User: How does an antibody grip a patch where acidic and basic side chains are mixed in among greasy ones, on helices and a connecting loop? Covering nonpolar surface pays, but taking water away from a charge has a cost. The target is an HTH cro/C1-type domain-containing protein from the Terrabacteria group, and the binder is an Fv.

Target sequence: MFWGVGKKRSKVGKLIDRMGYTQEDLAKASKVSRNTVSKICSDPDYLPSGSVIKKIMKAIRKIDEGAKTEDYFDI

Starting Fv: VH: EVTLKESGPALVKPTQTLTLTCTFSGFSSPASIGRIGWIRQPPGKALEWLANINLWDVEYYNPSLKNRLTISKDTSKNQVVLTMTNMDPVDTATYYCARKHRRLIVVWGQGTMVTVSS VL: DIQMTQSPSSLSASVGDRVTITCLASEDIDNKLAWYQQKPGKAPKLLIYAADTLESGVPSRFSGSGSGTDYTLTISSLQPEDFATYYCQQTYTSSITFGGGTKVEIK

Expert: Each side chain has to be judged on both fit and chemistry. All structures and outcomes here are computed predictions, and none is an experimental measurement. HC and LC mark the binder's heavy and light chains, each numbered sequentially, and the incumbent is the best design so far.

User: The first round is HC Trp56Leu, in CDR-H2. The tryptophan lies against target Tyr21, Asp25, Ala29, Ala59, Lys62 and Ile63, and hydrogen-bonds to the Ala59 backbone. Is binding enhanced?

Expert: No, predicted binding is greatly diminished, and the starting design stays. The variant has no reliable bound arrangement. Leucine probably cannot span the surface that the indole covers, and its side chain has no hydrogen bond donor.

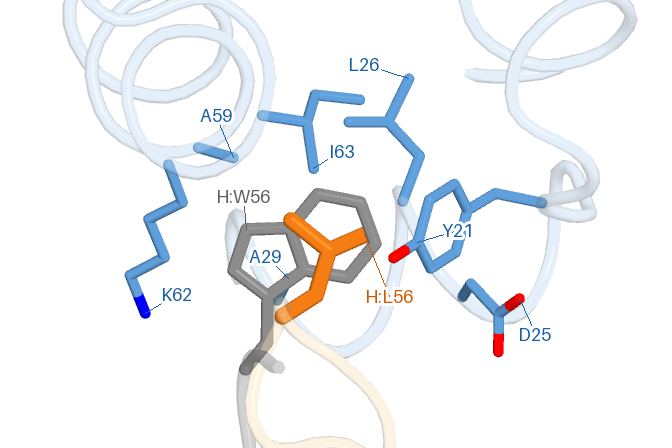
HC Trp56Leu, with the old side chain gray, the new one orange, and target Tyr21, Asp25, Leu26, Ala29, Ala59, Lys62 and Ile63 blue. Throughout, dashed lines are the polar contacts of just the one model drawn; the description keeps to bonds found in a majority of the models.

User: HC Arg103, in CDR-H3, only grazes target Arg18. After HC Arg103Trp, does binding go down?

Expert: No, it is predicted to stay about level, so arginine remains. The tryptophan rests against target Asp17 and Gly20, which may offer too little nonpolar surface to reward a large ring.

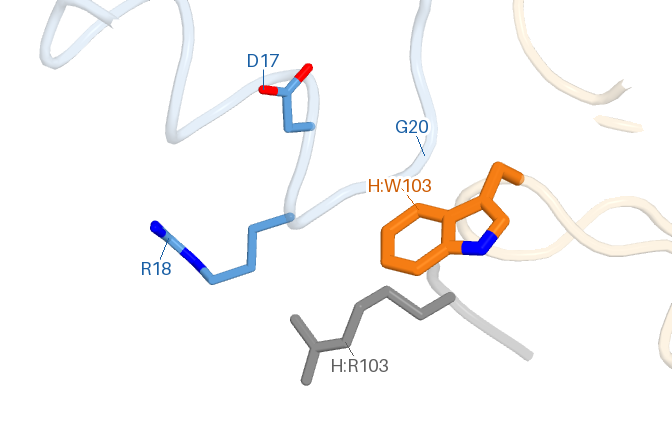
HC Arg103Trp near target Asp17, Arg18 and Gly20, with the old binder laid onto the new pose.

User: HC Lys100, also in CDR-H3, has no lasting contact with the target. Is HC Lys100Leu an upgrade or a downgrade?

Expert: A predicted upgrade, and the new incumbent. Leucine makes no steady contact either, but the interface shifts. HC Ala31 gains a backbone hydrogen bond to target Tyr21 and contact with Ile63, and HC Asn54 meets that same tyrosine. Hydrogen bonds disappear from HC Arg35 to the target Gly20 backbone and from LC Ser94 to target Thr22 and Asp25. The benefit seems indirect, perhaps through how the loops settle.

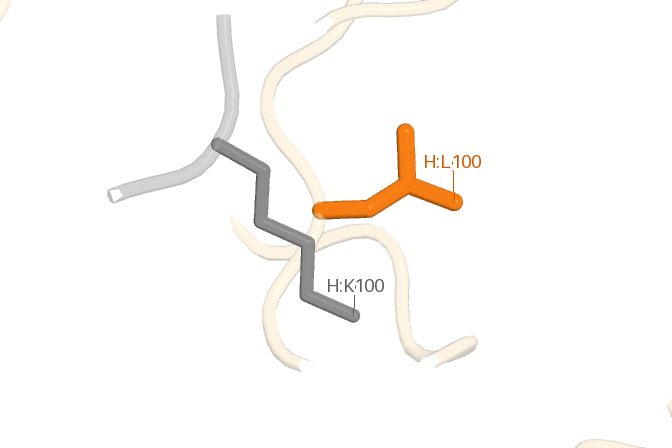
HC Lys100Leu, with no target residue close enough to draw.

User: HC Tyr60, in CDR-H2, leans on target Glu24 and Asp25 and hydrogen-bonds to the latter. Does HC Tyr60His enhance binding?

Expert: No, modelled binding is diminished, and tyrosine stays. Histidine only brushes target Glu24, Asp25 and Lys28, while HC Val58 trades target Ala29 for Asp25. The shorter ring probably cannot reach across this helix as well.

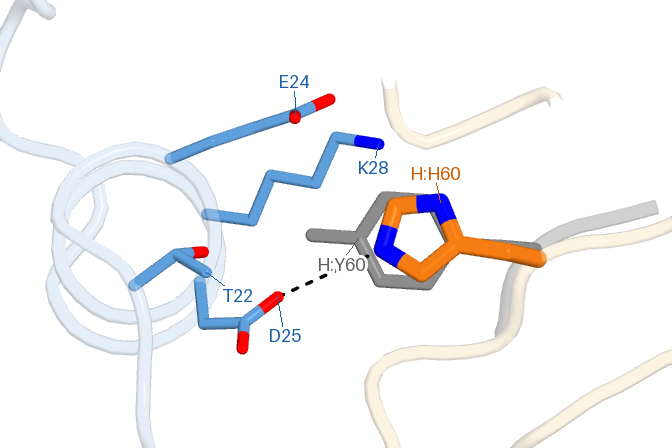
HC Tyr60His with target Thr22, Glu24, Asp25 and Lys28.

User: In the incumbent, HC Arg102 of CDR-H3 contacts target Asp17, Gly20 and Thr22, with a salt bridge to Asp17 and a backbone-to-backbone hydrogen bond with Gly20. Does binding fall after HC Arg102Ser?

Expert: No, it is predicted to rise instead, and the mutation is kept. Serine retains only the backbone bond with target Gly20. That may be the useful interaction here, with the salt bridge failing to repay the cost of ordering and desolvating an arginine.

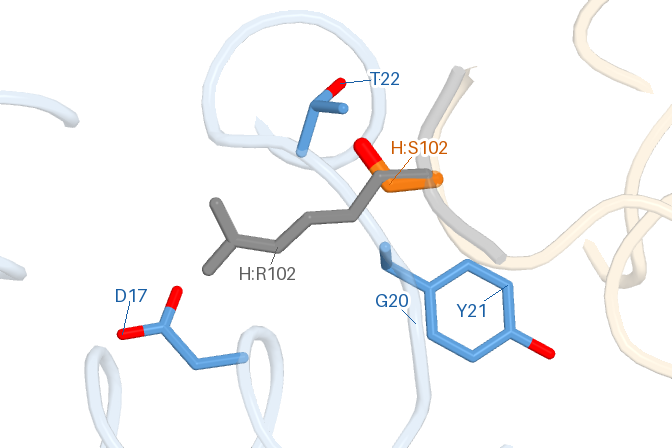
HC Arg102Ser with target Asp17, Gly20, Tyr21 and Thr22.

User: HC Ala31, in CDR-H1, touches target Ile63 and bonds through its backbone to Tyr21. Is HC Ala31Leu a step up or down?

Expert: A step down in the predictions, so alanine stays. Leucine merely skims target Met19, Lys62 and Ile63, and HC Leu55 loses contact with target Tyr21. The extra bulk may keep the loop from sitting close.

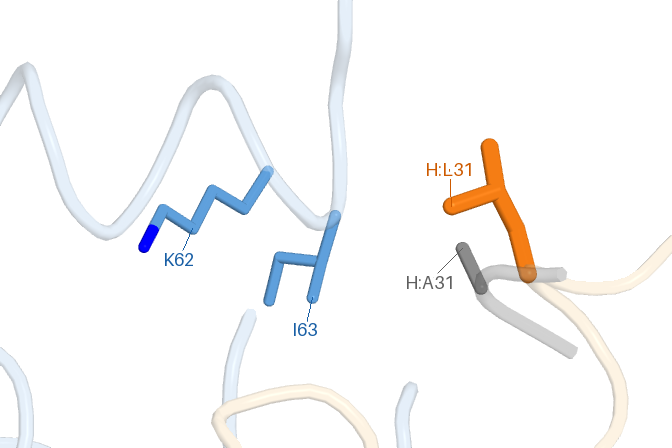
HC Ala31Leu with target Lys62 and Ile63.

User: HC Tyr60 now lies along target Glu24, Asp25 and Lys28, hydrogen-bonding to both the side chain and backbone of Asp25. Is binding enhanced by HC Tyr60Arg?

Expert: No, it is predicted to be much diminished, and the incumbent holds. No dependable docking emerges. Arginine could in principle pair with the acids, but the site seems to favor a rigid ring with a well-placed hydroxyl, and target Lys28 may repel the charge.

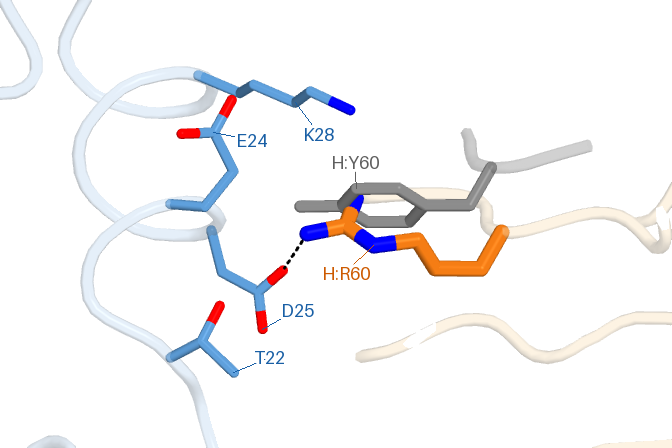
HC Tyr60Arg with target Thr22, Glu24, Asp25 and Lys28.

User: HC Asn54, in CDR-H2, sits against target Tyr21 and hydrogen-bonds to Asp25. After HC Asn54His, does binding drop?

Expert: Yes, computed binding drops sharply, so asparagine is retained. Histidine touches both target residues but lacks the hydrogen bond. Covering a carboxylate without satisfying it is a likely penalty.

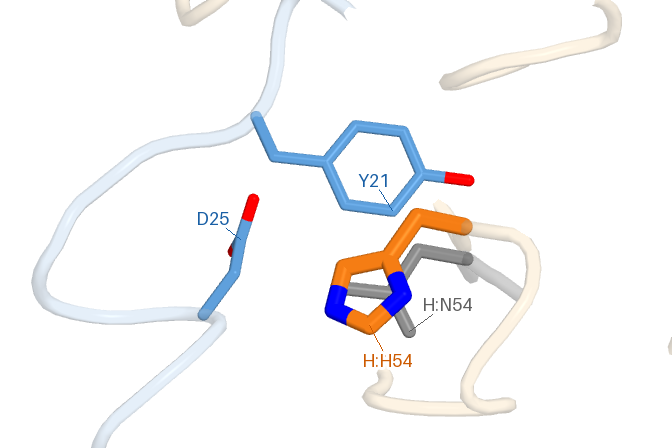
HC Asn54His with target Tyr21 and Asp25.

User: HC Trp56 still has its original contacts, including the bond to target Ala59, and now reaches Leu26 too. Is HC Trp56Arg an upgrade or a downgrade?

Expert: A large predicted downgrade, and it is set aside. As with leucine, the complex cannot be placed with confidence. Since neither an aliphatic side chain nor a long charged donor substitutes, the broad, flat shape of the indole probably matters.

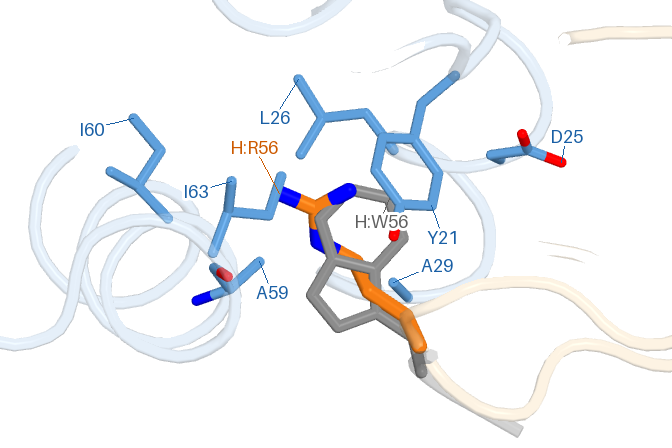
HC Trp56Arg laid onto the earlier design's pose, with target Tyr21, Asp25, Leu26, Ala29, Ala59, Ile60 and Ile63.

User: HC Gly34, in CDR-H1, makes only glancing contact with target Tyr21. Does HC Gly34Leu enhance binding?

Expert: No, expected binding is diminished, and glycine stays. Leucine's contact is just as faint, while HC Ala31 loses its hold on target Tyr21 and Ile63. A side chain here may distort the loop.

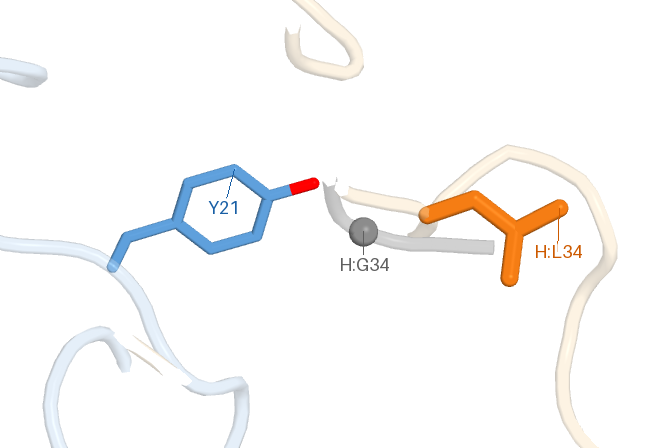
HC Gly34Leu with target Tyr21.

User: HC Leu55, in CDR-H2, nestles against target Tyr21, Lys62 and Ile63. Does binding go down with HC Leu55Val?

Expert: No, it goes up in the prediction, making this the incumbent. Valine keeps target Tyr21 and Lys62, and the HC Gly34 backbone gains a hydrogen bond to that tyrosine, although HC Trp56 loses target Leu26. The shorter side chain plausibly lets CDR-H1 move closer.

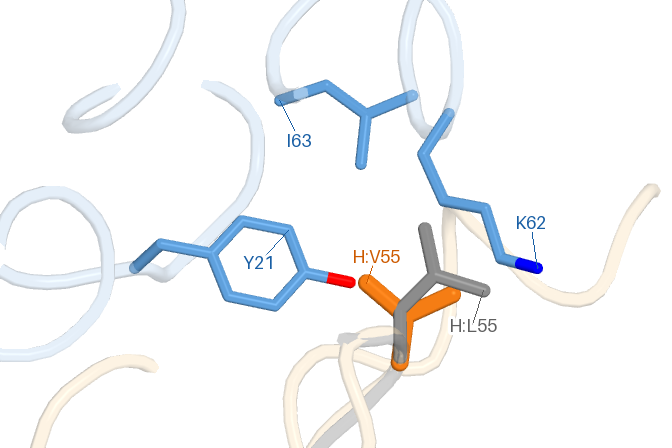
HC Leu55Val with target Tyr21, Lys62 and Ile63.

User: On this incumbent, HC Tyr60 still contacts target Glu24, Asp25 and Lys28 and bonds to the Asp25 side chain and backbone. Is HC Tyr60His an upgrade or a downgrade here?

Expert: A steep downgrade, as modelled, and tyrosine stays. Histidine manages a hydrogen bond to target Asp25 but loses the packing. HC Trp56 gains target Leu26 and HC Val58 gains target Asp25, while HC Gly34 loses its bond to target Tyr21 and HC Val55 leaves target Lys62. A hydrogen bond alone apparently cannot replace the tyrosine's reach and surface.

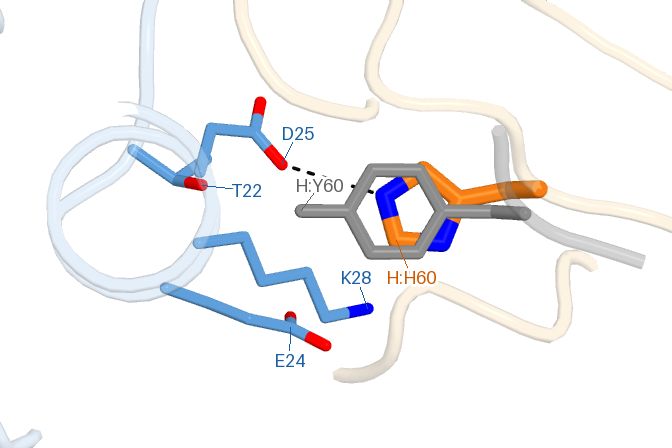
HC Tyr60His beside target Thr22, Glu24, Asp25 and Lys28.

User: HC Pro30, in CDR-H1, just brushes target Tyr21. Is binding enhanced by HC Pro30Ser?

Expert: No, predicted binding is severely diminished, so proline remains. Serine has no persistent target contact. HC Trp56 picks up target Leu26, but HC Gly34, Val55 and Arg103 lose their links to target Tyr21, Lys62 and Thr22, respectively. Proline's rigid backbone probably holds a loop shape on which its neighbors depend.

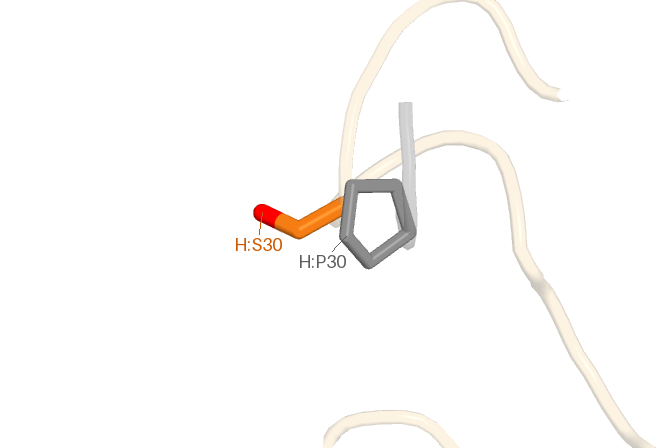
HC Pro30Ser, with no target residue near enough to show.

User: HC His101, in CDR-H3, rests on target Gly20. After HC His101Lys, does binding decline?

Expert: Yes, it is computed to decline, and histidine is kept. Lysine rests on the same glycine, so the contacts do not explain the difference.

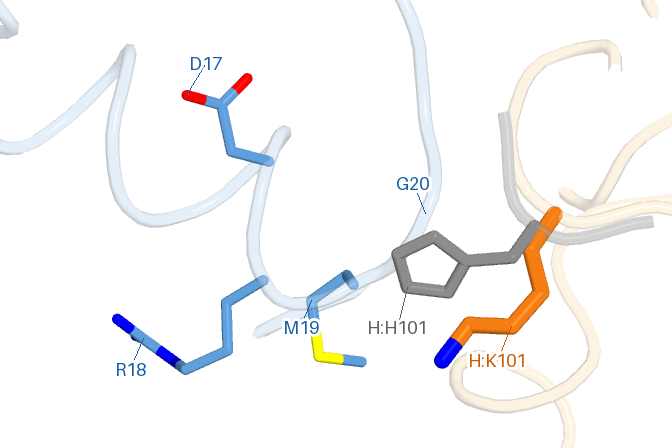
HC His101Lys with target Asp17, Arg18, Met19 and Gly20.

User: HC Gly34 now hydrogen-bonds through its backbone to target Tyr21. Is HC Gly34Asn a move up or down?

Expert: A long way down in predicted binding, leaving the incumbent in place. Asparagine makes no stable target contact. HC Arg35 gains contact with target Tyr21, but HC Ala31 loses target Tyr21 and Ile63, and HC Asn54 loses its bond to target Asp25. Polar and nonpolar replacements both dislodge HC Ala31, suggesting that the loop needs glycine's small size or backbone freedom.

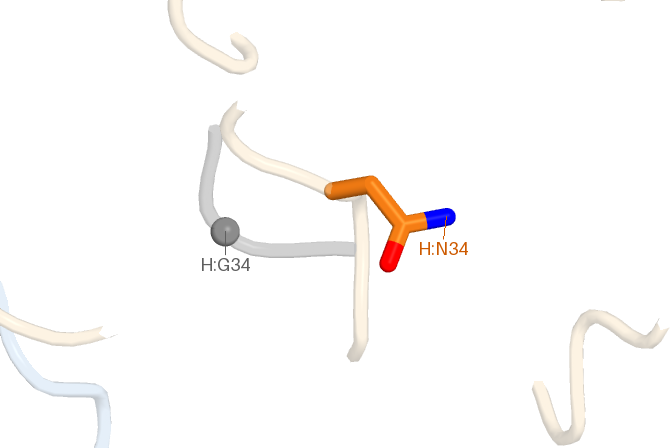
HC Gly34Asn, with the old binder laid onto the new pose and no target residue close enough to draw.

User: HC Arg35, in CDR-H1, forms a salt bridge with target Asp25. Does HC Arg35Met enhance binding?

Expert: No, modelled binding is essentially unaltered, and the mutation is not adopted. Methionine scarcely reaches target Asp25, and both the HC Asn54 bond to that residue and the HC Tyr60 bond to its backbone vanish. The salt bridge seems to bring little net benefit.

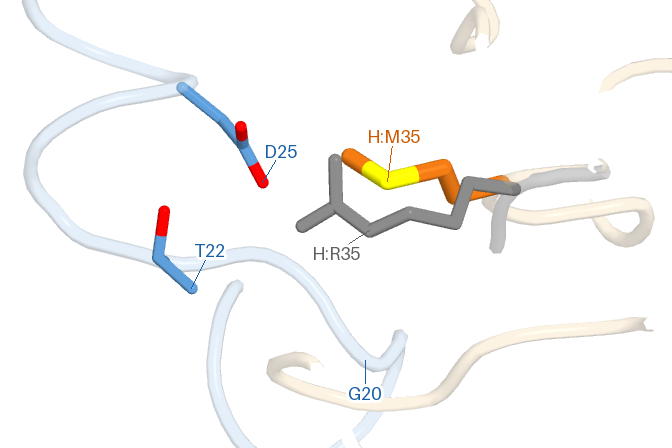
HC Arg35Met with target Gly20, Thr22 and Asp25.

User: With HC Val55 in place, HC Ala31 still touches target Ile63 and bonds to Tyr21. Does HC Ala31Leu lower binding in this setting?

Expert: Yes, predicted binding goes down, and alanine stays again. Leucine only grazes target Lys62 and Glu65, and HC Gly34 loses its bond to target Tyr21. Both rounds with this mutation disturb a neighbor's contact with that tyrosine, which suggests crowding.

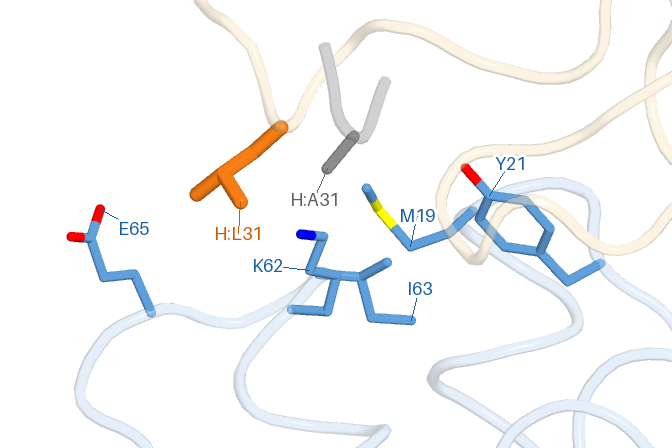
HC Ala31Leu with target Met19, Tyr21, Lys62, Ile63 and Glu65.

User: HC Arg35 remains paired with target Asp25. Is HC Arg35Ser an upgrade or a downgrade?

Expert: An upgrade in the predictions, and it becomes the incumbent. Serine lightly touches target Tyr21, and HC Val55 gains target Ile63. Hydrogen bonds are lost from HC Tyr60 to the target Asp25 backbone and from LC Ser94 to target Glu24. Methionine also removes the charge yet brings no gain, so serine's smallness or its hydroxyl is the likelier reason.

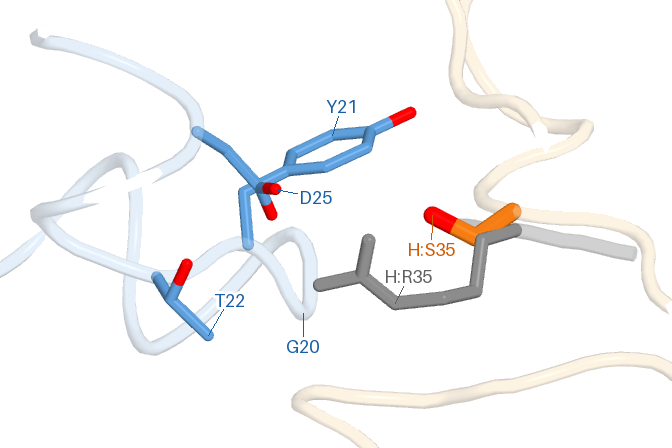
HC Arg35Ser with target Gly20, Tyr21, Thr22 and Asp25.

User: Which design ranks highest overall?

Expert: The one carrying HC Arg35Ser/Leu55Val/Lys100Leu/Arg102Ser. Its predicted binding is far better than that of the start, and its interface is modelled with confidence.

Final Fv: VH: EVTLKESGPALVKPTQTLTLTCTFSGFSSPASIGSIGWIRQPPGKALEWLANINVWDVEYYNPSLKNRLTISKDTSKNQVVLTMTNMDPVDTATYYCARLHSRLIVVWGQGTMVTVSS VL: DIQMTQSPSSLSASVGDRVTITCLASEDIDNKLAWYQQKPGKAPKLLIYAADTLESGVPSRFSGSGSGTDYTLTISSLQPEDFATYYCQQTYTSSITFGGGTKVEIK

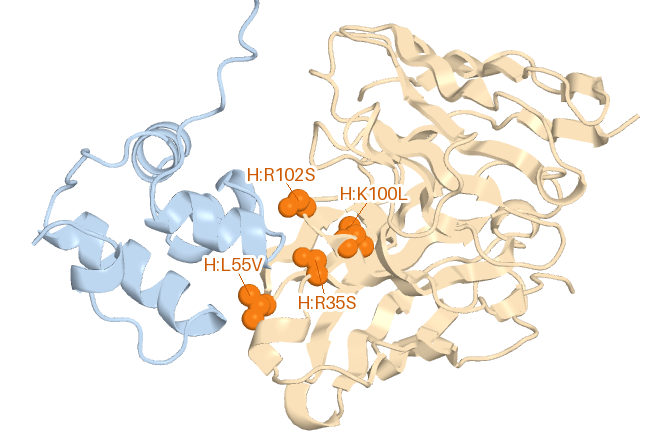
The whole final complex, with the target pale blue, the binder pale orange and the side chains that differ from the start as orange spheres.

User: What does this target want from a binder?

Expert: The predictions favor a heavy-chain interface centered on CDR-H2. HC Trp56 supplies a broad ring reaching from target Tyr21 and Ala29 to Lys62 and Ile63, with a hydrogen bond to the Ala59 backbone. HC Tyr60 covers target Glu24, Asp25 and Lys28, and it joins HC Asn54 as a neutral hydrogen bond partner for that aspartate. The compact, nonpolar HC Val55 and Val58 flank the tryptophan.

Around this core, they favor HC Pro30 and small residues at HC 31, 34 and 35, near target Tyr21. In CDR-H3 they prefer leucine to lysine at HC 100, histidine at HC 101, which bonds to the target Asp17 backbone in the final design, and serine at HC 102, whose backbone pairs with target Gly20. HC Arg103 ends up in a salt bridge with target Glu24, though tryptophan does about as well there in the starting design.

They disfavor replacing either aromatic anchor or HC Asn54, adding bulk at HC 31 or 34, and giving up the proline. Nor do they reward every salt bridge: at HC 35 and 102, a small serine is predicted to serve better than an arginine paired with a target acid.